Mutations in a helical minibinder modelled against phage shock protein A

The binder covers a largely helical surface of phage shock protein A from Thalassoglobus. The site combines a mostly nonpolar stretch at the target's N-terminus with helical faces from further along the chain, where polar and charged side chains border hydrophobic ones. All structures and binding outcomes described here are computational predictions, not measurements.

Target sequence: MPYFSRLTDIVTCNLTSILEQAVDKKAALEEIIFEMKEGVSGAERSVKTAGTNVSQLEVEIGEQRAAIGSWVQSAQEALAMNDEAKARQALERKHEVEDLIAGLEQQLEAAISTRDHLRTMMNALQARLADASRRLKMLSDGEDATEESQSSDSSANLEASPDRQGRVDQELEAMRKQMEVK

Starting binder, a three-helix design: SFSMKRSELLEAFFEILEEVEKLGDRDTPDMVLFYLVAMYEDVKTEEEAEEIIKEAREFKEFVKRVVREARAQ

Co-folded model of the target and the binder:
């Protein structure tokens, strides 16, 4: 799975254990936040593109429906002049447009599904970015308080630190060790 | 069509995300989601999308195995 090789590594590493051992938890979380911001930007571009595609298909379908009306009128005019061959030709064009519209409507359904899925992914990334940003702030505030009282350092009590931001940092660092990055 | 393949690609990605949530780890789903969005943005051709869909289905089955092994302990 070449496309999924990195994701396979992410799923198989023991992130919790390795992230709990992270040396610089704040720096690790800052890197996650940077990547999440790039992910949000990518999702926003993709949502805009998908939305534009939906709008373009809707416009094209509307134009093709108007063309049906024109061919119907052409057929009616030809019949009024007793030109059955031209009337038949106009109805054949109408049916060709109807077939085209059916294909465009299938594309529109897929485009709407794509837009909606991308919006869901974008909203999820934005929520997780907001949560990560709050965790970074809590880590910075806790670090300031700890530094004021750390004249008697008790690093042996790392097991007693149930900080969720610490868990995030540790999981990221585990991924970095799997990728040979610190 | 390429449009339909892109829609199928995202459906496959959401199936992966459902399985990854079962791991119970908060950060793994976040990283998976980030990489799936990046992968979607980078896809350029229908042939590329077809290959990614195939691999996505294989990856989903891999995650299911990891989840089962974790729960069997």
């Amino acid at each position: 799975m070449p496309y999924f090789s990195r994701l396979t590594d992410i799923v198989t590493c023991n992130l919790t254990s390795i992230l709990e051992q992270a040396v610089d938890k704040k720096a690790a979380l800052e890197e996650i936040i940077f990547e999440m911001k790039e992910g949000v930007s990518g999702a926003e571009r993709s949502v805009k593109t998908a939305g534009t595609n939906v709008s373009q298909l809707e416009v094209e379908i509307g134009e093709q429906r108007a063309a049906i009306g024109s061919w119907v009128q052409s057929a009616q005019e030809a019949l009024a002049m007793n030109d059955e061959a031209k009337a038949r030709q106009a109805l054949e064009r109408k049916h060709e447009v109807e077939d085209l519209i059916a294909g465009l409507e299938q594309q529109l359904e897929a485009a709407i599904s794509t837009r909606d899925h991308l919006r869901t992914m974008m909203n999820a990334l934005q929520a997780r970015l907001a949560d990560a940003s709050r965790r970074l702030k809590m880590l910075s505030d806790g670090e300031d308080a700890t530094e004021e009282s750390q004249s008697s350092d008790s690093s042996a009590n790392l097991e007693a630190s149930p900080d969720r931001q610490g868990r995030v940092d540790q999981e990221l660092e585990a991924m970095r060790k799997q990728m040979e990055v610190k | 069509s390429f449009s339909m393949k892109r829609s199928e690609l995202l459906e496959a990605f959401f199936e992966i995300l459902e399985e990854v949530e079962k791991l119970g780890d908060r950060d793994t789903p976040d990283m998976v989601l980030f990489y799936l969005v990046a992968m979607y943005e980078d896809v350029k051709t229908e042939e590329e999308a077809e290959e990614i869909i195939k691999e996505a289905r294989e990856f989903k089955e891999f995650v299911k195995r990891v989840v089962r092994e974790a729960r069997a302990q």

Each design is made from the best one so far, called the reference, and compared with it. Mutations always refer to the binder.

The first design carries R26E, in the loop after helix 1. Predicted binding is greatly diminished. In the reference, binder R26 lies against target R135 despite their like charges. Glutamate might seem a natural partner for that arginine, but the mutant has no reliable bound pose, so its contacts cannot be assessed. The starting design remains the reference.

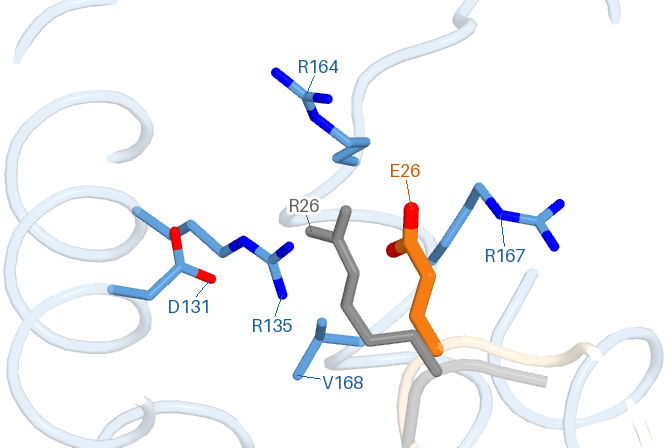
R26E overlaid on the starting pose near target D131 and R135, with the old side chain gray, the new one orange and target residues blue. Each close-up shows one of several predicted models, with close polar atoms joined by dashes; the description keeps to bonds found in a majority of the models.

The binder with S7A/M39I is predicted to bind more strongly than the reference. In helix 1, A7 keeps the contact with target A110 but gives up the serine's hydrogen bond to target S113. In helix 2, I39 touches target F4, whereas methionine also reached Y3. Binder F13 gains a contact with F4 as well. Nonpolar side chains plausibly suit both sites, although neither mutation can be credited alone. This design becomes the reference.

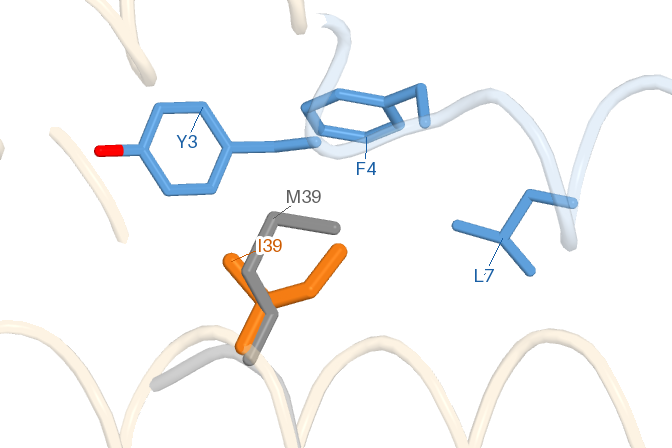
M39I beside target Y3, F4 and L7.

For E51Y/F59L, both in helix 3, the prediction is much worse binding. Binder position 51 touches target Y3 with either side chain. F59 spans target F4, L7, T8 and V11, whereas the smaller leucine reaches only F4 and L7. Binder I16 and L36 also lose contact with F4. Poorer coverage of this nonpolar stretch is a likely cause, but the two effects are not separated. Neither mutation is kept.

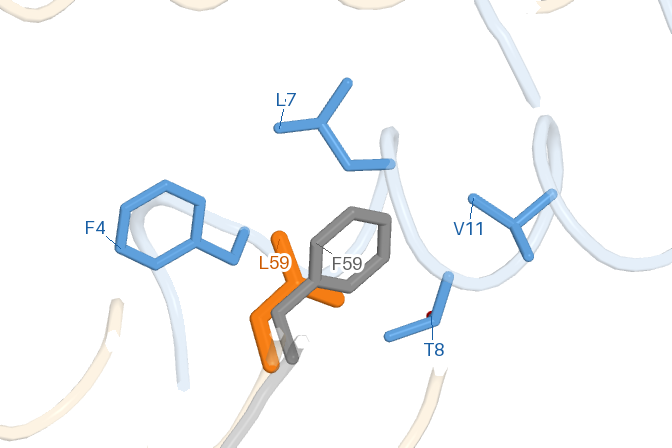
F59L with target F4, L7, T8 and V11.

Incorporating R26E into the S7A/M39I reference sharply reduces predicted affinity. Here binder R26, still near target R135, makes a backbone hydrogen bond to target T16. E26 holds no consistent contact, the neighbouring binder D25 and D27 lose their hydrogen bonds to T16, and binder Y40 leaves target S46. The mutation may shift the whole loop, and it is not retained.

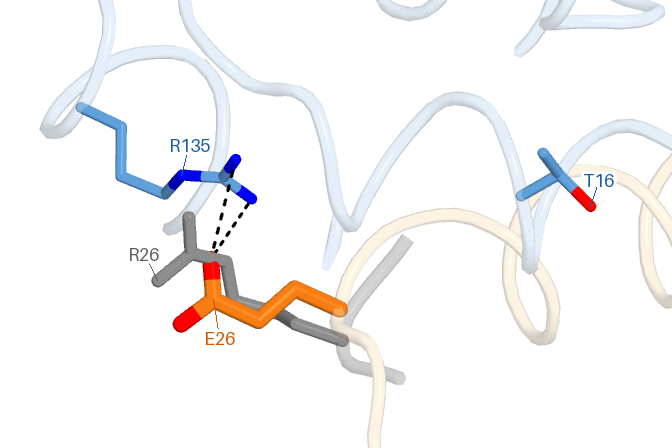
R26E near target T16 and R135.

The next design carries I39V in helix 2. Modelled binding is greatly diminished. Binder I39 rests against target F4, but valine, one carbon shorter, has no stable contact with the target. Binder M31 also loses target I32. Since both methionine and isoleucine reach F4, this position appears to need a nonpolar side chain longer than valine. I39 stays.

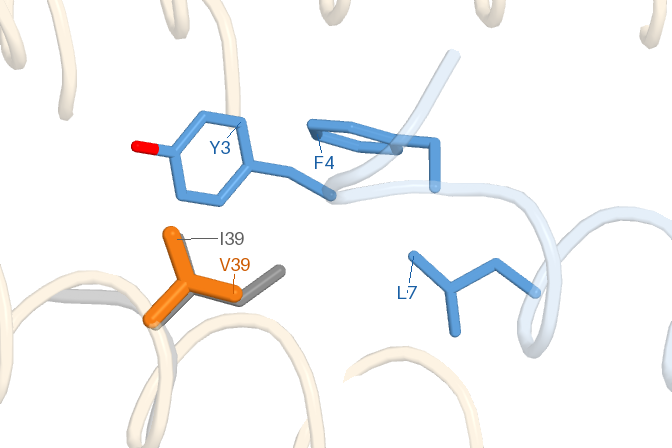
I39V beside target Y3, F4 and L7.

With Y35Q, also in helix 2, the binder is predicted to be far weaker than the reference. Glutamine touches the same target residues as tyrosine: R6, L7 and I10. Elsewhere, binder E21 loses its salt bridge to target R128 and binder V63 loses target V11. An aromatic ring probably covers leucine and isoleucine better than a polar amide does, even with the same neighbours. Y35 is retained.

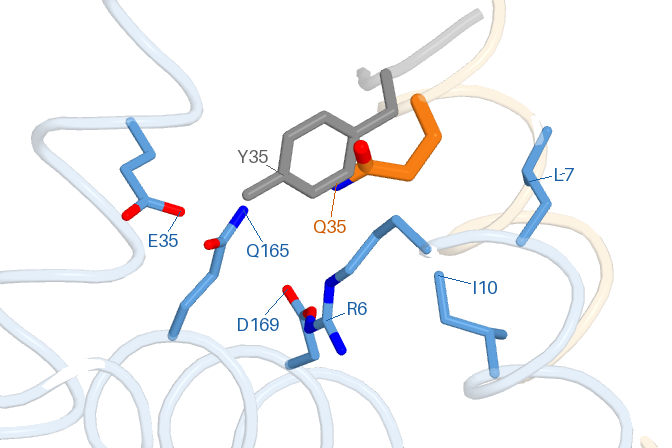
Y35Q with target R6, L7, I10 and E35.

For S3N, near the start of helix 1, the prediction is better binding. Binder S3 only grazes target N53, A110 and T114. Asparagine forms hydrogen bonds to target N53 and Q107 and packs against the latter. Binder S1 also gains Q107, and the backbone of binder A7 bonds to T114. The longer amide seems to anchor this end of the helix, outweighing lost contacts of binder F13 with target F4 and of binder E51 and E55 with target Y3. This design becomes the reference.

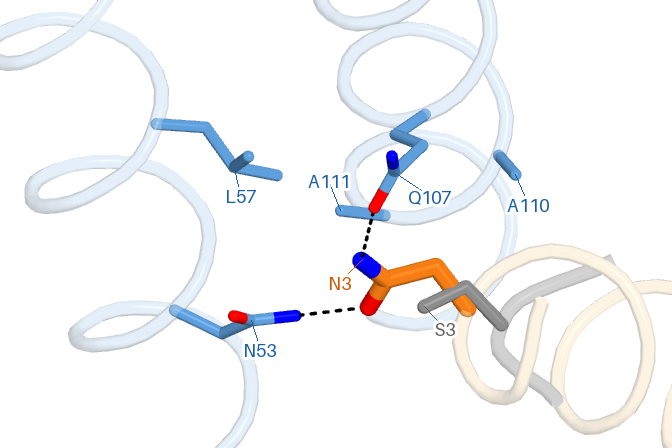
S3N among target N53, Q107 and A110.

Introducing R26E into the reference that now includes S3N lowers predicted affinity by a large margin. Binder R26 only brushes target R128 in this model, while E26 forms a salt bridge with target R135. Other contacts shift both ways: binder F62 trades target T12 for V11, and binder V63 loses V11. The contacts do not explain the loss, and the attractive charge pair is evidently not enough. R26 stays.

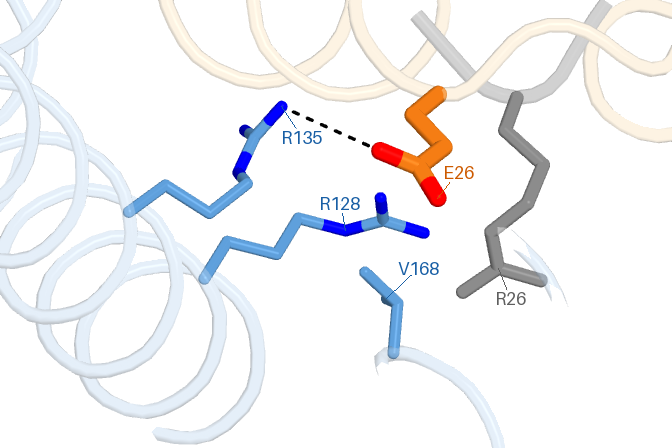
R26E near target R128 and R135.

The following design examines F14M in helix 1. Predicted binding is essentially unaffected. Methionine keeps the phenylalanine's contacts with target H117 and T120 but loses M121, while binder D30 and M31 pick up target M36 and E35, respectively. A flexible nonpolar chain appears to be an adequate substitute for the ring here. The reference is unchanged.

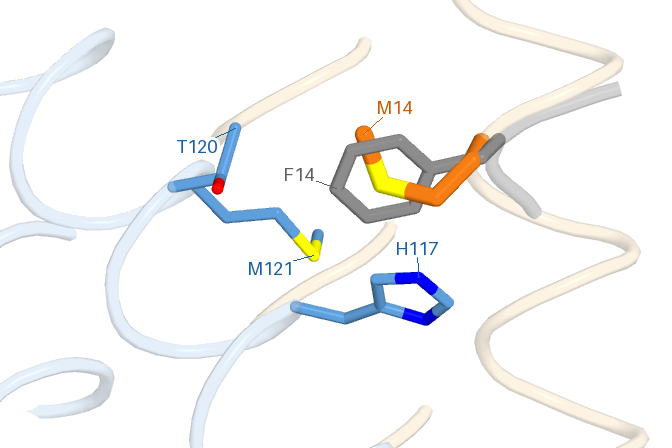
F14M against target H117, T120 and M121.

The binder with R6M, in helix 1, is computed to bind more weakly than the reference. Binder R6 lightly touches target N53 and T114, and methionine only skims T114. Arginine may suit this polar edge better, but these marginal contacts and mixed shifts elsewhere give no clear explanation. The mutation is dropped.

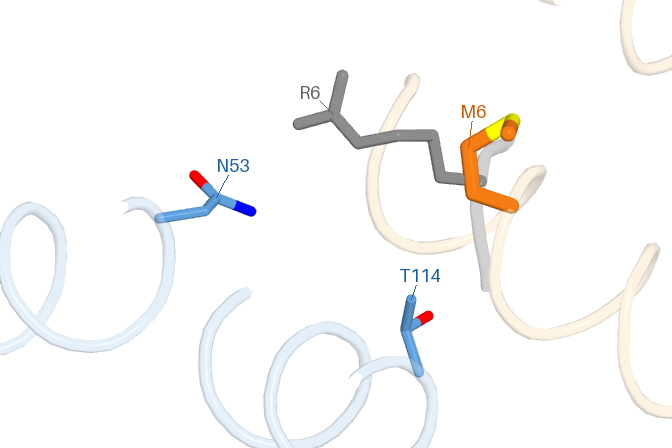
R6M near target N53 and T114.

For V32F/Y40T, both in helix 2, much worse binding is expected. In the reference, binder V32 touches target L7, and binder Y40 lies against target S46 and L118. The mutant cannot be placed on the target with confidence. Phenylalanine may crowd the first site and threonine may underfill the second, but this design cannot distinguish the two. Both mutations are discarded.

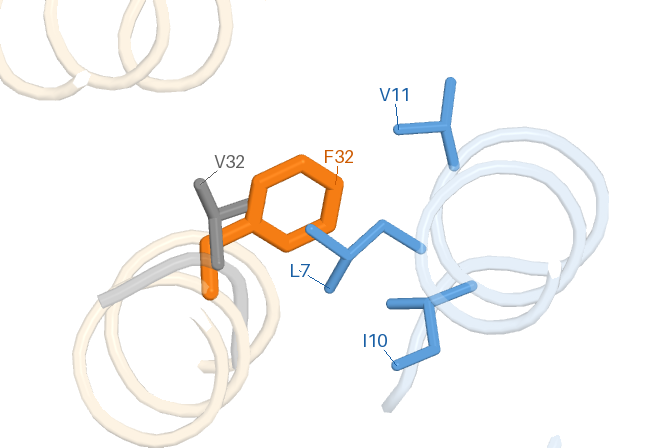
V32F beside target L7, I10 and V11.

Incorporating D25A/L33T greatly reduces computed affinity. Loop position 25 has no persistent target contact before or after. In helix 2, binder L33 fits against target M121, A124 and L125, while threonine keeps only M121. Binder N3 also loses its hydrogen bonds to target N53 and Q107. A short, polar side chain on this hydrophobic patch is a plausible cause, though an effect of D25A on the loop cannot be excluded. The reference stands.

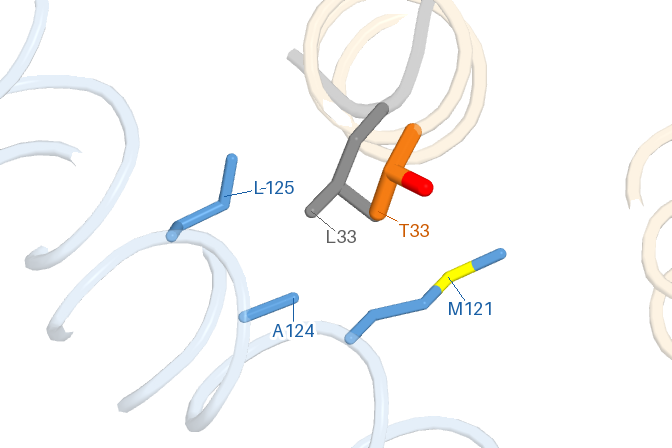
L33T against target M121, A124 and L125.

Here Y40M is examined as a single mutation in helix 2. Predicted binding is severely diminished. Binder Y40 contacts target S46 and L118, and with methionine no dependable complex is obtained. Together with the earlier design containing Y40T, this suggests that the site favors the broad, rigid tyrosine, although the roles of its ring and hydroxyl are not separated. Y40 is kept.

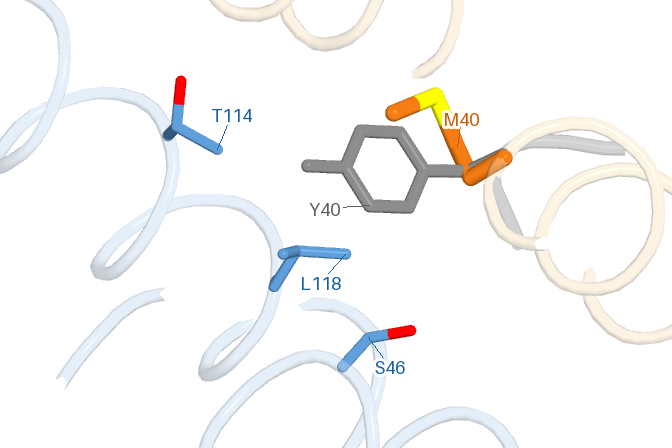
Y40M near target S46, T114 and L118.

With E55V in helix 3, predicted binding is comparable to that of the reference. Binder E55 touches target M1, P2 and F4 and forms a hydrogen bond to the backbone of target Y3. Valine retains only F4, while binder D42 gains a hydrogen bond to Y3. That bond may compensate, or the glutamate's contacts with the chain end may contribute little. The mutation is not carried forward.

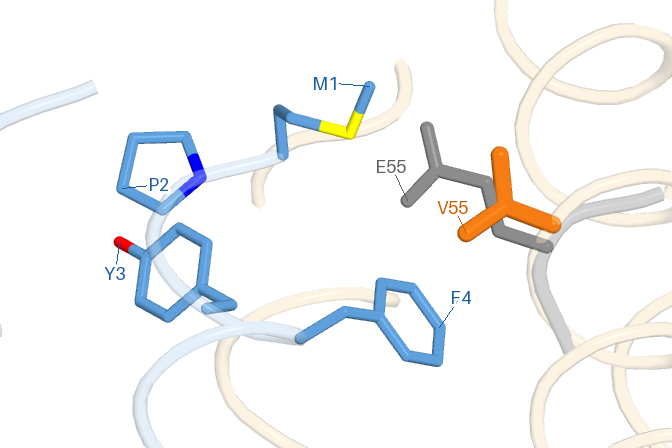
E55V beside target M1, P2, Y3 and F4.

For M4R/F59W, the prediction is worse binding. In helix 1, binder M4 packs against target Q106, whereas arginine only grazes Q106 and A110. In helix 3, W59 keeps the phenylalanine's contacts and adds a hydrogen bond to target T8, but binder I39 loses target F4 and binder V63 loses target V11. The larger ring may displace its neighbours, or the loss may come from M4R. Neither is adopted.

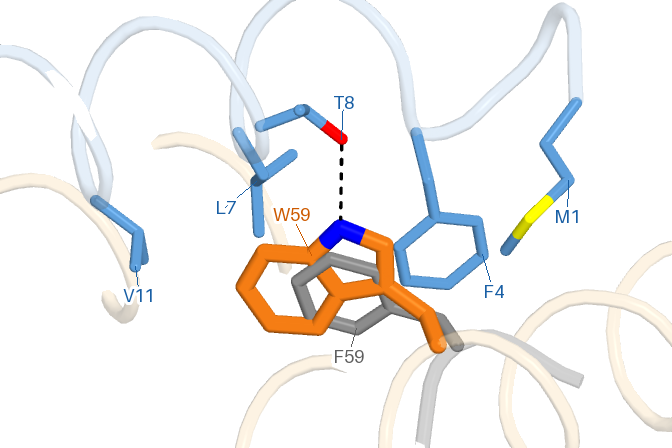
F59W with target M1, F4, L7, T8 and V11.

Incorporating F34I in helix 2 raises predicted affinity. Binder F34 lies on target E35 and G39, while isoleucine keeps E35 and trades G39 for the hydrophobic M36 and L125. Binder D30 gains target M36, binder V37 gains target G42 as binder E41 loses it, and the backbone of binder R26 bonds to target R128. The compact, branched side chain may let the helix settle more closely between the target helices. This design becomes the reference.

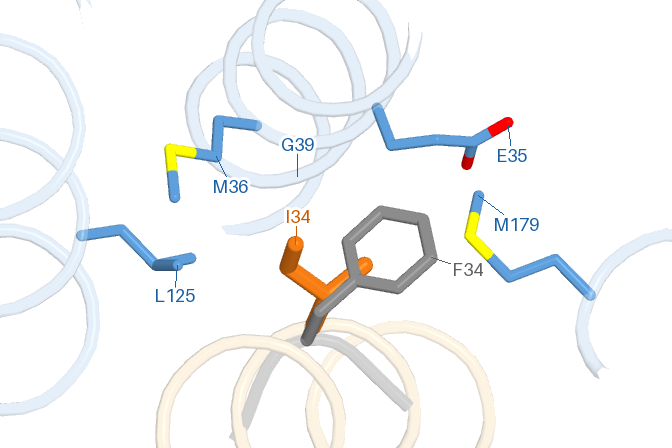
F34I among target E35, M36, G39 and L125.

Here L33M, in helix 2, is examined. Modelled binding is about the same. Methionine contacts target M121, A124 and L125 just as leucine does, which suggests that either nonpolar side chain can fill the patch. The reference keeps L33.

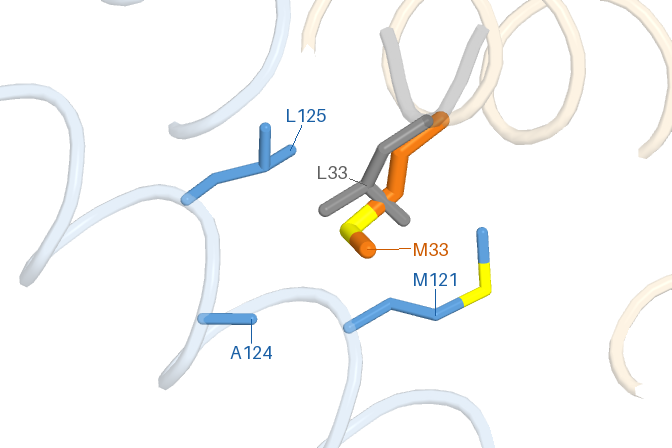
L33M against target M121, A124 and L125.

The best design overall carries S3N/S7A/F34I/M39I. It has a confidently modelled interface and is predicted to bind far better than the starting design.

Final sequence: SFNMKRAELLEAFFEILEEVEKLGDRDTPDMVLIYLVAIYEDVKTEEEAEEIIKEAREFKEFVKRVVREARAQ

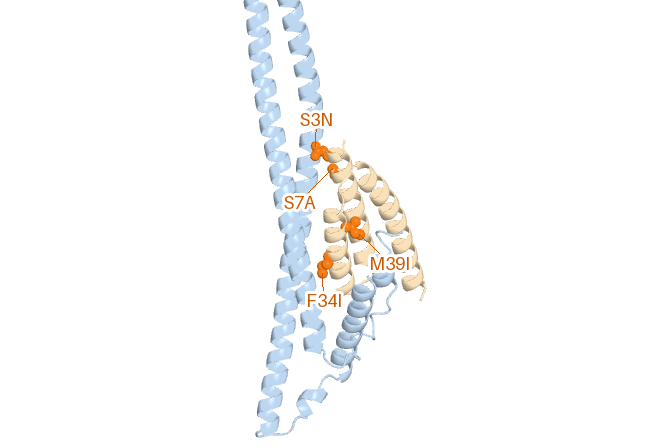
The final complex, with the target pale blue, the binder pale orange and the side chains that differ from the start shown as orange spheres.

The predictions favor a mainly hydrophobic interface with well-placed polar contacts at its edge. The target's N-terminal F4, L7, I10 and V11 are best covered by binder Y35, isoleucine rather than valine at 39, and F59, although replacements of F59 appear only alongside other mutations. Around target M36, M121 and L125, the models favor isoleucine over phenylalanine at binder position 34 and accept leucine or methionine at 33. Binder Y40 is preferred against target S46 and L118. At the polar end, binder N3 supplies hydrogen bonds to target N53 and Q107, and arginine is preferred to methionine at binder position 6. A7 accompanies I39 in a predicted gain, while positions 14 and 55 tolerate methionine and valine, respectively.

The predictions argue against glutamine at binder position 35, shortening position 39 to valine, replacing Y40 with methionine, and the pairs E51Y/F59L, V32F/Y40T, D25A/L33T and M4R/F59W. They consistently disfavor glutamate at position 26, even when it pairs with target R135.